User: The target is a bacterial putative pre-16S rRNA nuclease.

Target sequence: MKTYLGIDYGKSKIGLAKGTDETRVATPMRILENNEKAIKLLDEIVDINEIDEIVVGYPLSLSGEVGPQAREVDAFIEEVAQAIDKPVNKQDERFSSRSAVSKGDDDASAAALILQTYLERISNN

Starting nanobody, numbered sequentially along the chain: QLQLVESGGGLVQAGGSMRLSCAASRNSDVYLMGWHRQAPGKQRELVAKIFDDSTRYADSVKGRFTISRDNTKNTVYLQMNSLKVEDTAVYYCAARDSEPFERYWGQGTQVTVSS

A model of the two together, with the target as the first chain:
Amino acid sequence: MKTYLGIDYGKSKIGLAKGTDETRVATPMRILENNEKAIKLLDEIVDINEIDEIVVGYPLSLSGEVGPQAREVDAFIEEVAQAIDKPVNKQDERFSSRSAVSKGDDDASAAALILQTYLERISNN
Amino acid sequence: QLQLVESGGGLVQAGGSMRLSCAASRNSDVYLMGWHRQAPGKQRELVAKIFDDSTRYADSVKGRFTISRDNTKNTVYLQMNSLKVEDTAVYYCAARDSEPFERYWGQGTQVTVSS
Repeated sequence: MKTYLGIDYGKSKIGLAKGTDETRVATPMRILENNEKAIKLLDEIVDINEIDEIVVGYPLSLSGEVGPQAREVDAFIEEVAQAIDKPVNKQDERFSSRSAVSKGDDDASAAALILQTYLERISNN
Repeated sequence: QLQLVESGGGLVQAGGSMRLSCAASRNSDVYLMGWHRQAPGKQRELVAKIFDDSTRYADSVKGRFTISRDNTKNTVYLQMNSLKVEDTAVYYCAARDSEPFERYWGQGTQVTVSS
């Protein structure tokens, strides 16, 4: 059983979700402020939750091009990779469900959707 | 500054039980509370920590020690059962404050397990 952390990166807030490849259910976890402390706090969350792999939503344009938002996520992934010794995977967000936007915890719910999509994808390989 | 006040240490016979308490001076923005210990001649090591609903224990104490938190009192507890002579150490409470983003330590409480 591997435990996964799903991340919805934003300029001001970072949404987190957790799930396993055994249950294949992603659950919203919390929201972090996106400031200079975020990477250190993320590392501690990875440690205490025994996270094996990280999944970050990747906001390609509908045509599949890397735009400014995707480049910001790439920079974030670089910081995570330097600070946290866990695999980081990208999850294409182009075709995500809209159910997360109807909730008050949109950033953490968005992270759960990203992770849910990822867990379903790896189960079909 | 965040202040941590420990209580509950002392002398106990092997096989016995002891409960440590640590109260934080502030109710909010205090997280990743936990316990570390330092035996004579050894480096300080993690015993247990707690954040939200998640806990983590050192392998040497799993099944014997339980960490818990009372958020209404901003207090963390360490219930230590089936104590061994090897558990003899100074036990330090630790917590991470959000501003400044630093780890803070209590002064420590001695736990001595006699055979």

Model: Every structure and outcome here comes from comparing computed models, not from measurement.

User: Tyr31, in the binder's CDR1, has no steady contact with the target. Is Tyr31→Arg predicted to be a gain-of-affinity substitution?

Model: No, it reduces predicted affinity, so the starting design remains the baseline. The variant has no reliable placement on the target, which the contacts do not explain.

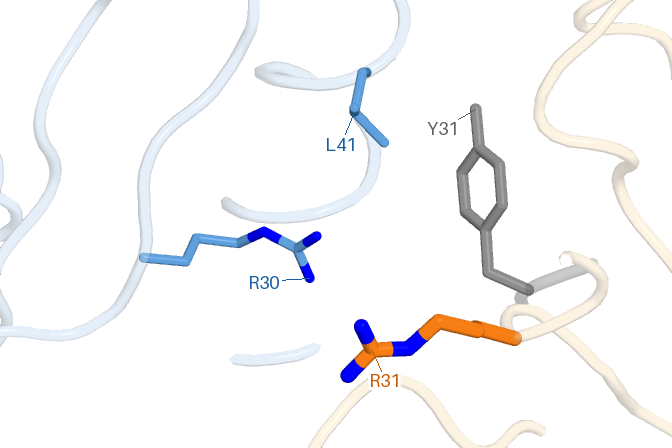
Tyr31→Arg overlaid on the earlier pose near target Arg30 and Leu41, with the old side chain gray, the new one orange and target residues blue. Dashes in these pictures mark polar contacts in a single prediction; a bond that most other predictions lack is treated as absent in the text.

User: Arg56 in CDR2 forms a salt bridge with target Asp47 and hydrogen-bonds to its backbone. Is the Arg56→Lys variant expected to bind worse than the baseline?

Model: No, it is predicted to bind better and becomes the baseline. Lysine keeps the salt bridge, gives up the hydrogen bond and rests against target Ile48. Its slimmer tip may fit better here.

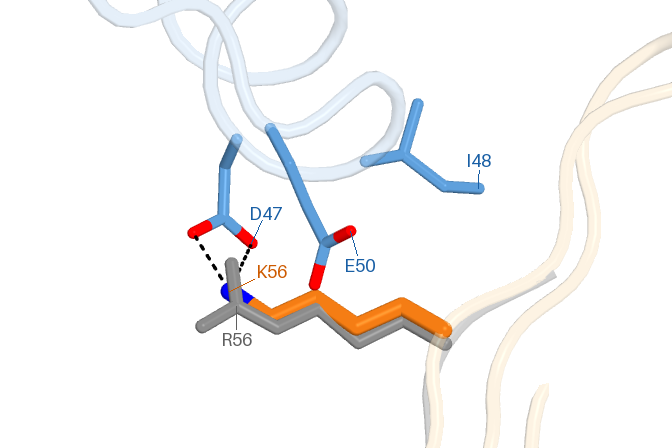
Arg56→Lys beside target Asp47, Ile48 and Glu50.

User: Lys49 in CDR2 pairs with target Asp47 and lies against Ile48. Tell me whether Lys49→Met leaves predicted binding better or worse.

Model: Far worse, with no dependable bound arrangement. Methionine is similarly long but uncharged, so the missing salt bridge is the likely cause.

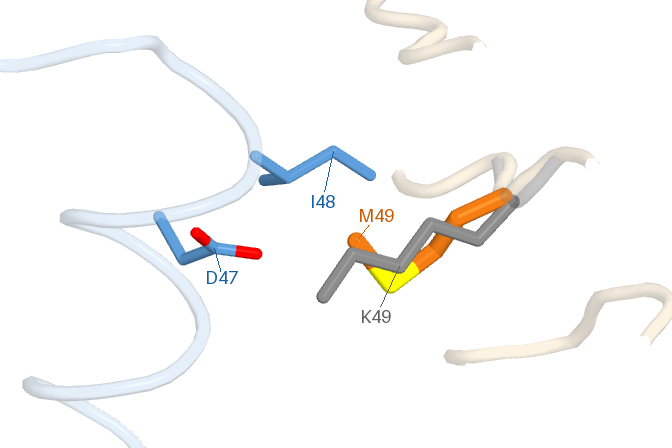
Lys49→Met overlaid on the earlier pose, with target Asp47 and Ile48.

User: Asp52 in CDR2 forms a salt bridge with target Arg30. Would Asp52→Arg count as affinity-maturing in the models?

Model: No, it sharply erodes predicted affinity, and the binder's position becomes uncertain. Reversing the charge probably turns attraction to target Arg30 into repulsion.

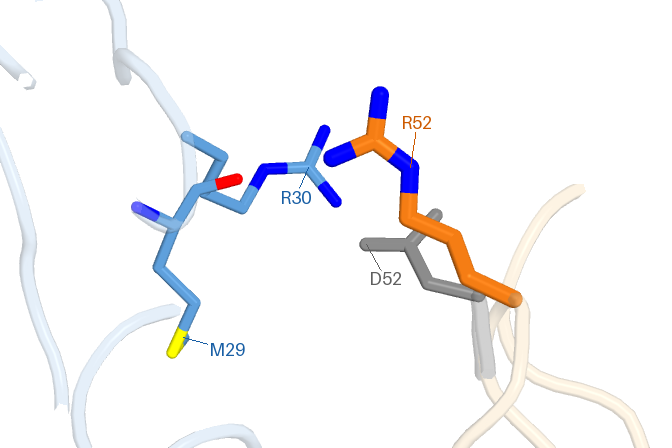
Asp52→Arg superimposed on the earlier pose, with target Met29 and Arg30.

User: Back at binder Lys49, which contacts target Asp47 and Ile48, does Lys49→Arg gain predicted affinity?

Model: No, modelled affinity falls, and no clear binding mode emerges. Positive charge alone seems insufficient: arginine's broad, flat end may not fit where lysine does.

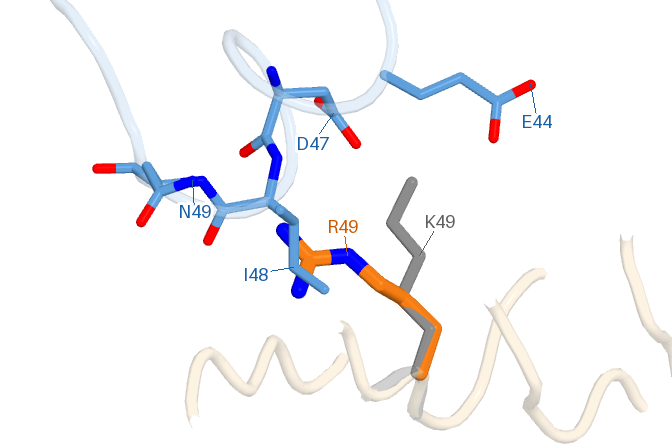
Lys49→Arg overlaid on the earlier pose, with target Glu44, Asp47, Ile48 and Asn49.

User: Ser28 and Asp29 in CDR1 make no steady target contact, while Arg96 in CDR3 pairs with target Glu44. Is Ser28→Ile + Asp29→Gly + Arg96→Leu predicted to bind worse than the baseline?

Model: Yes, far worse, with no trustworthy model of the complex. The CDR1 changes could alter that loop's shape, and leucine cannot form a salt bridge, but this variant cannot assign blame to any one change.

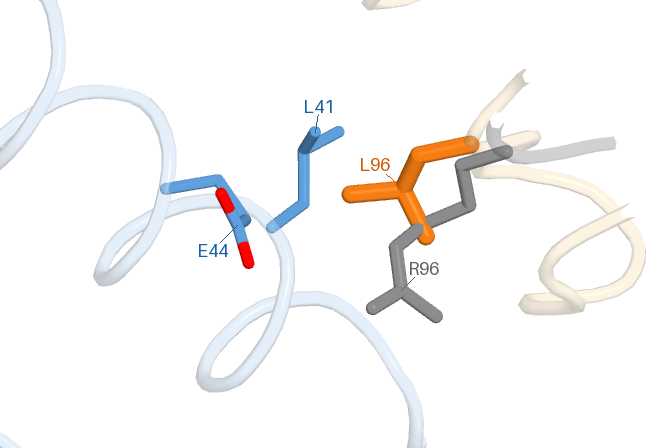
Arg96→Leu with target Leu41 and Glu44.

User: Binder Lys56 contacts target Asp47 and Ile48. In CDR3, the Ser98 backbone hydrogen-bonds to target Lys37, which binder Glu99 only grazes. Does Lys56→Gly + Ser98→Thr + Glu99→Asp leave modelled binding better or worse?

Model: Much worse, and the binder cannot be placed reliably. Glycine removes the side chain that supplies both a salt bridge and packing, though the CDR3 changes may also contribute.

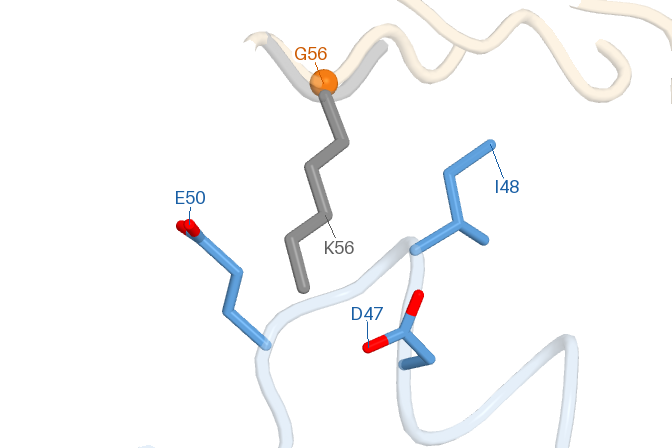
Lys56→Gly superimposed on the earlier pose, with target Asp47, Ile48 and Glu50.

User: Phe51 in CDR2 nestles against target Arg30, Leu41, Ile45 and Ile48. Would Phe51→Gln be expected to mature affinity?

Model: No, predicted affinity drops steeply, leaving no convincing pose. A polar amide is probably a poor substitute for a ring covering this largely hydrophobic patch.

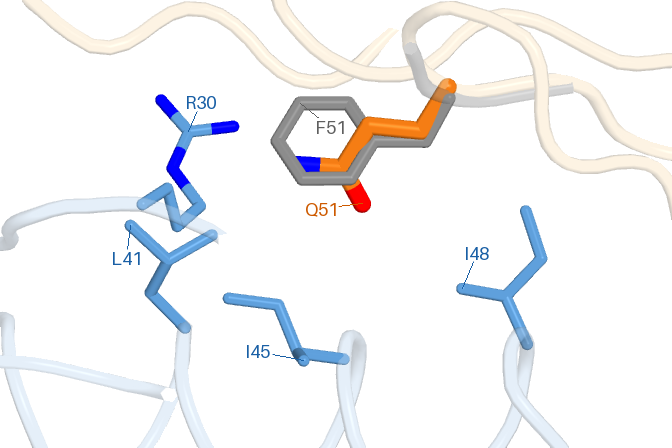
Phe51→Gln overlaid on the earlier pose, with target Arg30, Leu41, Ile45 and Ile48.

User: Arg103 in CDR3 forms a salt bridge with target Glu44. Is Arg103→Pro a predicted gain in affinity?

Model: No, computed affinity is about unchanged, and the baseline keeps arginine. Proline makes no steady contact, binder Ser98 loses its bond to target Lys37, and binder Phe101 leaves target Lys40. These contacts appear dispensable in this setting.

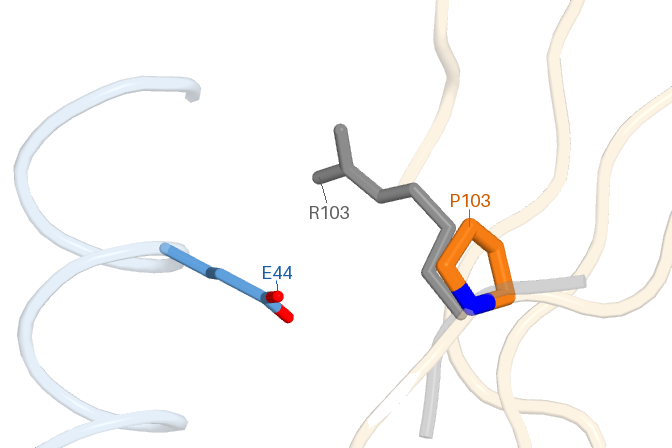
Arg103→Pro with target Glu44.

User: Binder Phe51 still covers target Arg30, Leu41, Ile45 and Ile48. Is the Phe51→Ile variant modelled as a worse binder than the baseline?

Model: Yes, by a wide margin, and its placement is unresolved. Being hydrophobic is apparently not enough, as the shorter, branched isoleucine probably cannot span the surface that the flat ring covers.

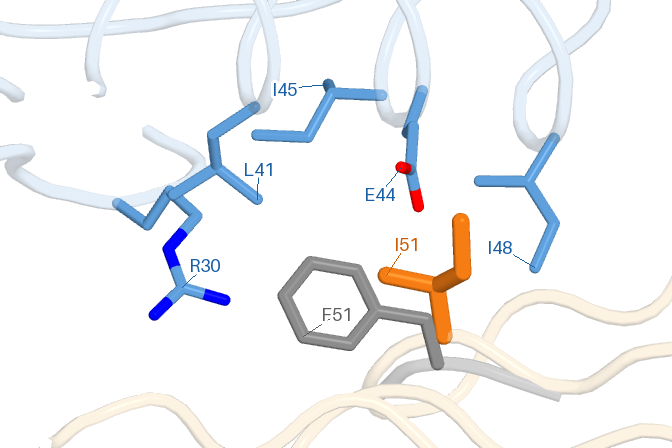
Phe51→Ile overlaid on the earlier pose, with target Arg30, Leu41, Glu44, Ile45 and Ile48.

User: Ser54 in CDR2 touches target Ile48 and hydrogen-bonds to Asn49. Tell me whether Ser54→Arg makes predicted binding better or worse.

Model: Far worse, with no well-defined complex. Arginine is probably too bulky for a position this close to the target helix.

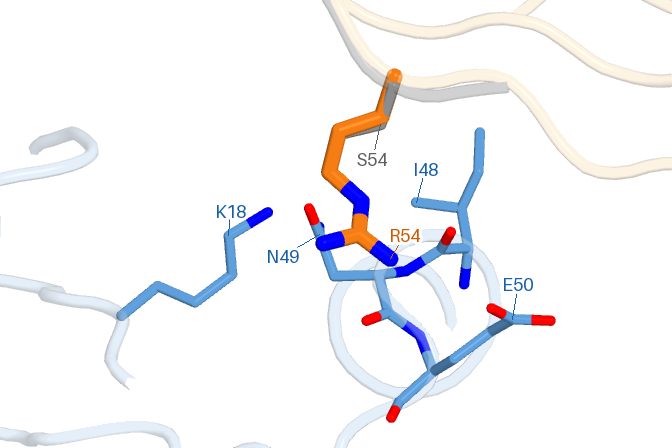
Ser54→Arg superimposed on the earlier pose, with target Lys18, Ile48, Asn49 and Glu50.

User: Phe101 in CDR3 lies against target Lys37, Lys40 and Leu41. Would Phe101→Arg be affinity-maturing in the models?

Model: No, it severely erodes predicted affinity, and the pose is uncertain. It likely sacrifices nonpolar packing while bringing a positive charge toward two target lysines.

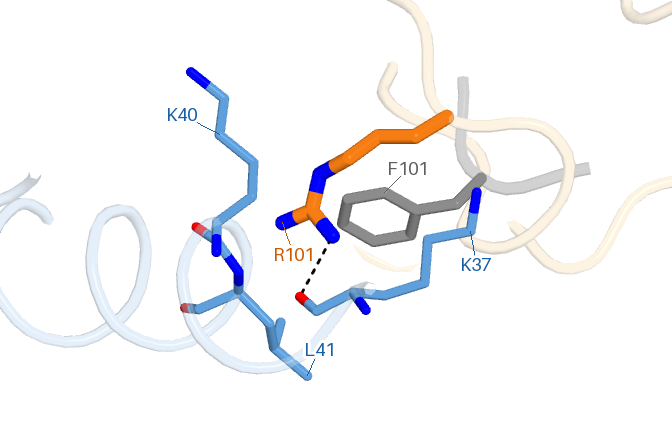
Phe101→Arg with target Lys37, Lys40 and Leu41.

User: Returning to binder Ser54, which touches target Ile48 and bonds to Asn49, is Ser54→Ala expected to raise affinity?

Model: Yes, predicted affinity improves, and Ala54 joins the baseline. Alanine keeps the contact with target Ile48 without the hydrogen bond. A small nonpolar group may suit this spot because, unlike a hydroxyl, it costs little to remove from water.

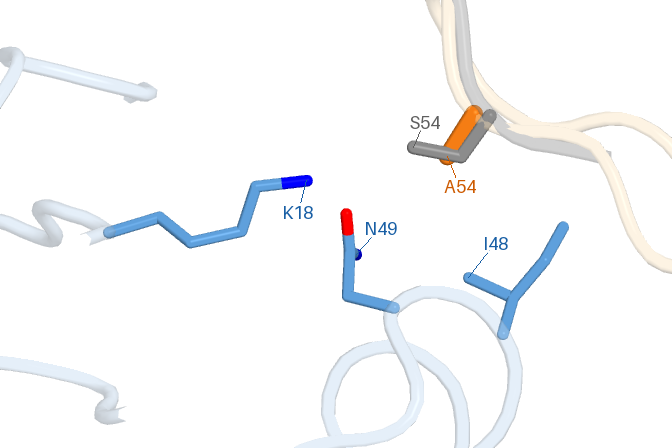
Ser54→Ala with target Lys18, Ile48 and Asn49.

User: Binder Arg96 lies against target Glu44 and forms a salt bridge with it, but also sits near the positive target Lys40. Is Arg96→Leu alone predicted to bind worse than the baseline?

Model: No, it is predicted to bind far better and becomes the baseline. Leucine still rests on target Glu44, though binder Leu32 loses its contact there. Relieving repulsion from target Lys40 plausibly outweighs the lost salt bridge. This suggests that the CDR1 changes hurt the earlier variant containing Leu96, although that one also lacks Ala54.

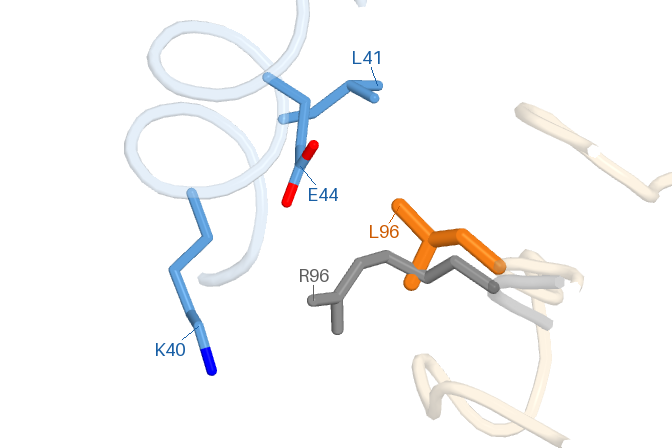
Arg96→Leu with target Lys40, Leu41 and Glu44.

User: The backbone of binder Ser98 hydrogen-bonds to target Lys37. Does Ser98→Thr by itself leave computed binding better or worse?

Model: Far worse. Threonine only brushes target Leu41, and the hydrogen bond is gone. Binder Phe51 also loses target Leu41, and binder Lys56 loses target Ile48. The added methyl may shift CDR3 and disturb how the whole binder sits.

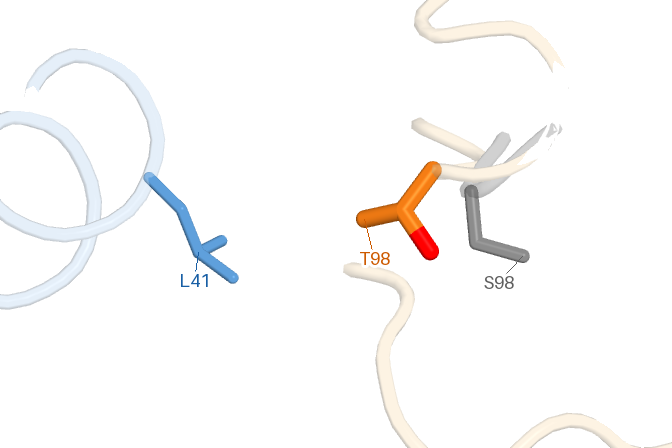
Ser98→Thr with target Leu41.

User: Binder Lys56 pairs with target Asp47 and touches Ile48. Would the reversion Lys56→Arg mature predicted affinity?

Model: No, it erodes modelled affinity. Arginine keeps the salt bridge, regains the backbone bond to target Asp47, and lies against target Asp47, Ile48 and Glu50. These extra contacts do not explain the loss, but both comparisons at this position favor lysine over arginine.

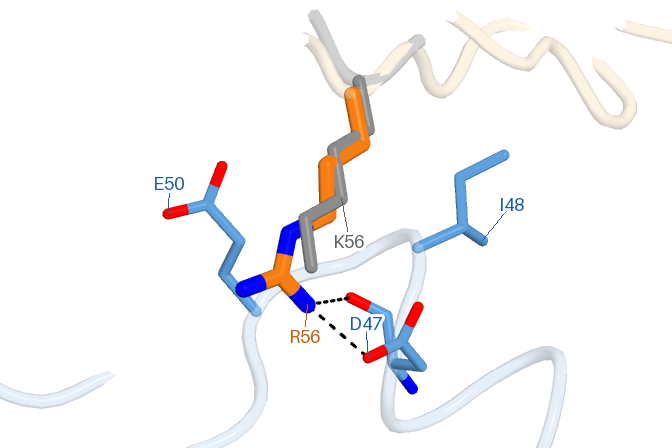
Lys56→Arg with target Asp47, Ile48 and Glu50.

User: Val30 in CDR1 and Pro100 in CDR3 have no steady target contact, while Phe101 meets target Lys37, Lys40 and Leu41. Is Val30→Ile + Pro100→Thr + Phe101→Met a predicted gain in affinity?

Model: Yes, computed affinity improves, and all three changes enter the baseline. Met101 keeps the same three partners, Thr100 grazes target Lys37, and Ile30 makes no steady contact.

Elsewhere, binder Leu32, Lys56 and Ser98 gain packing against target Ile48, Asp47 and Leu41, respectively. Binder Tyr31 and Phe51 lose target Leu41, and binder Ser98 loses its hydrogen bond. Flexible methionine and the removal of proline may let CDR3 settle differently, but no single change can take the credit.

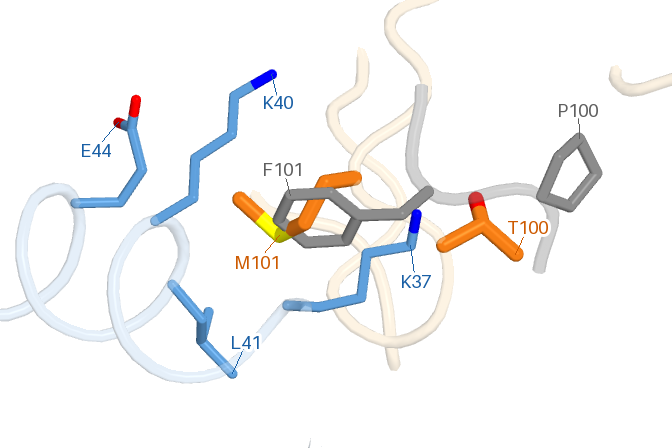
Phe101→Met + Pro100→Thr with target Lys37, Lys40, Leu41 and Glu44.

User: Binder Phe51 now rests on target Arg30 and Ile45. Is the Phe51→Glu variant expected to bind worse than the baseline?

Model: Yes, far worse in the prediction, despite a new salt bridge to target Arg30. Binder Tyr31 and Leu32 gain packing against target Leu41 and Glu44, respectively, and the binder's Glu99 backbone bonds to target Lys37, while binder Ser98 leaves target Leu41. The charge pair probably cannot repay losing the ring and placing a carboxylate beside hydrophobic residues.

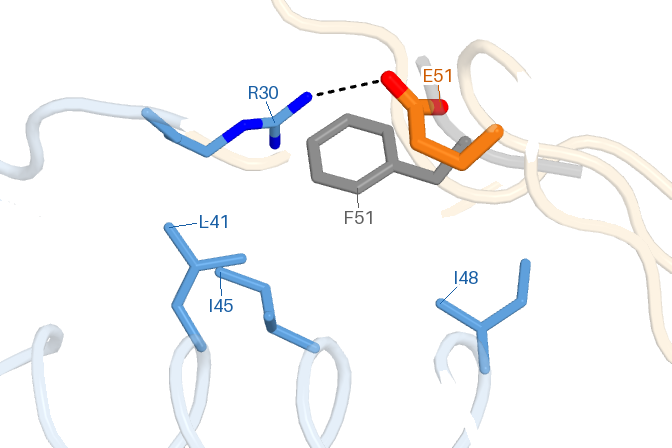
Phe51→Glu with target Arg30, Leu41, Ile45 and Ile48.

User: Binder Leu96 lies against target Glu44. Tell me whether Leu96→Arg leaves predicted binding better or worse.

Model: Much worse, so leucine stays. Arg96 touches target Glu44 and restores its salt bridge, but binder Arg103 loses its own bridge there. Binder Leu32 and Ser98 lose their packing, while binder Tyr31 gains target Leu41 and the binder's Glu99 backbone bonds to target Lys37. The two arginines may compete for one carboxylate, with target Lys40 making extra positive charge unwelcome.

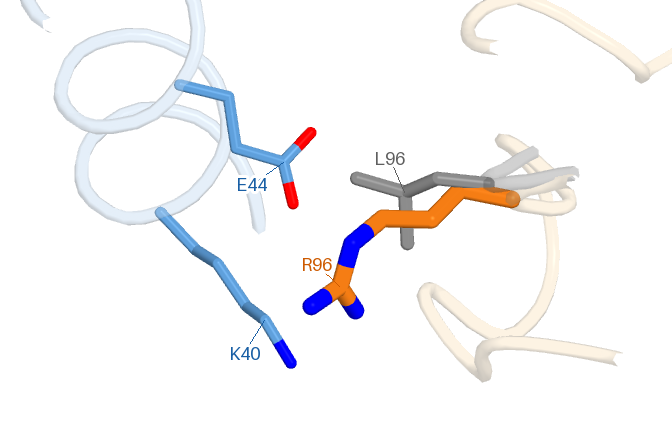
Leu96→Arg with target Lys40 and Glu44.

User: Which design comes out best overall?

Model: The one carrying Val30→Ile + Ser54→Ala + Arg56→Lys + Arg96→Leu + Pro100→Thr + Phe101→Met. It is predicted to bind far better than the starting nanobody, with a confidently modelled interface.

Its sequence: QLQLVESGGGLVQAGGSMRLSCAASRNSDIYLMGWHRQAPGKQRELVAKIFDDATKYADSVKGRFTISRDNTKNTVYLQMNSLKVEDTAVYYCAALDSETMERYWGQGTQVTVSS

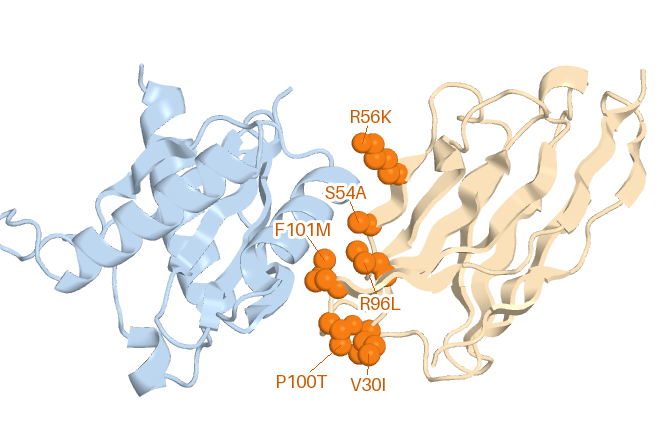
The whole final complex, with the target pale blue, the binder pale orange and side chains that differ from the start as orange spheres.

User: What does this target want from a binder?

Model: The predictions favor covering the hydrophobic helix face formed by target Leu41, Ile45 and Ile48, with matching charges around it. In the binder's CDR2, that means aromatic Phe51, acidic Asp52 facing target Arg30, small Ala54 against target Ile48, and lysines rather than arginines at 49 and 56 to meet target Asp47.

In CDR3, they favor neutral Leu96, small unbranched Ser98, and a nonpolar side chain at 101, methionine or phenylalanine, along target Lys37, Lys40 and Leu41. Binder Lys49 and Arg103 pair with target Glu44 in the best design, though Arg103 looks replaceable while Arg96 is present.

The models disfavor arginine at binder positions 31, 52, 54, 96 and 101, removing the charge at 49, threonine at 98, and giving up the ring at 51. They also do not reliably reward an added salt bridge or hydrogen bond, as a side chain's shape and neighboring charges appear to matter more.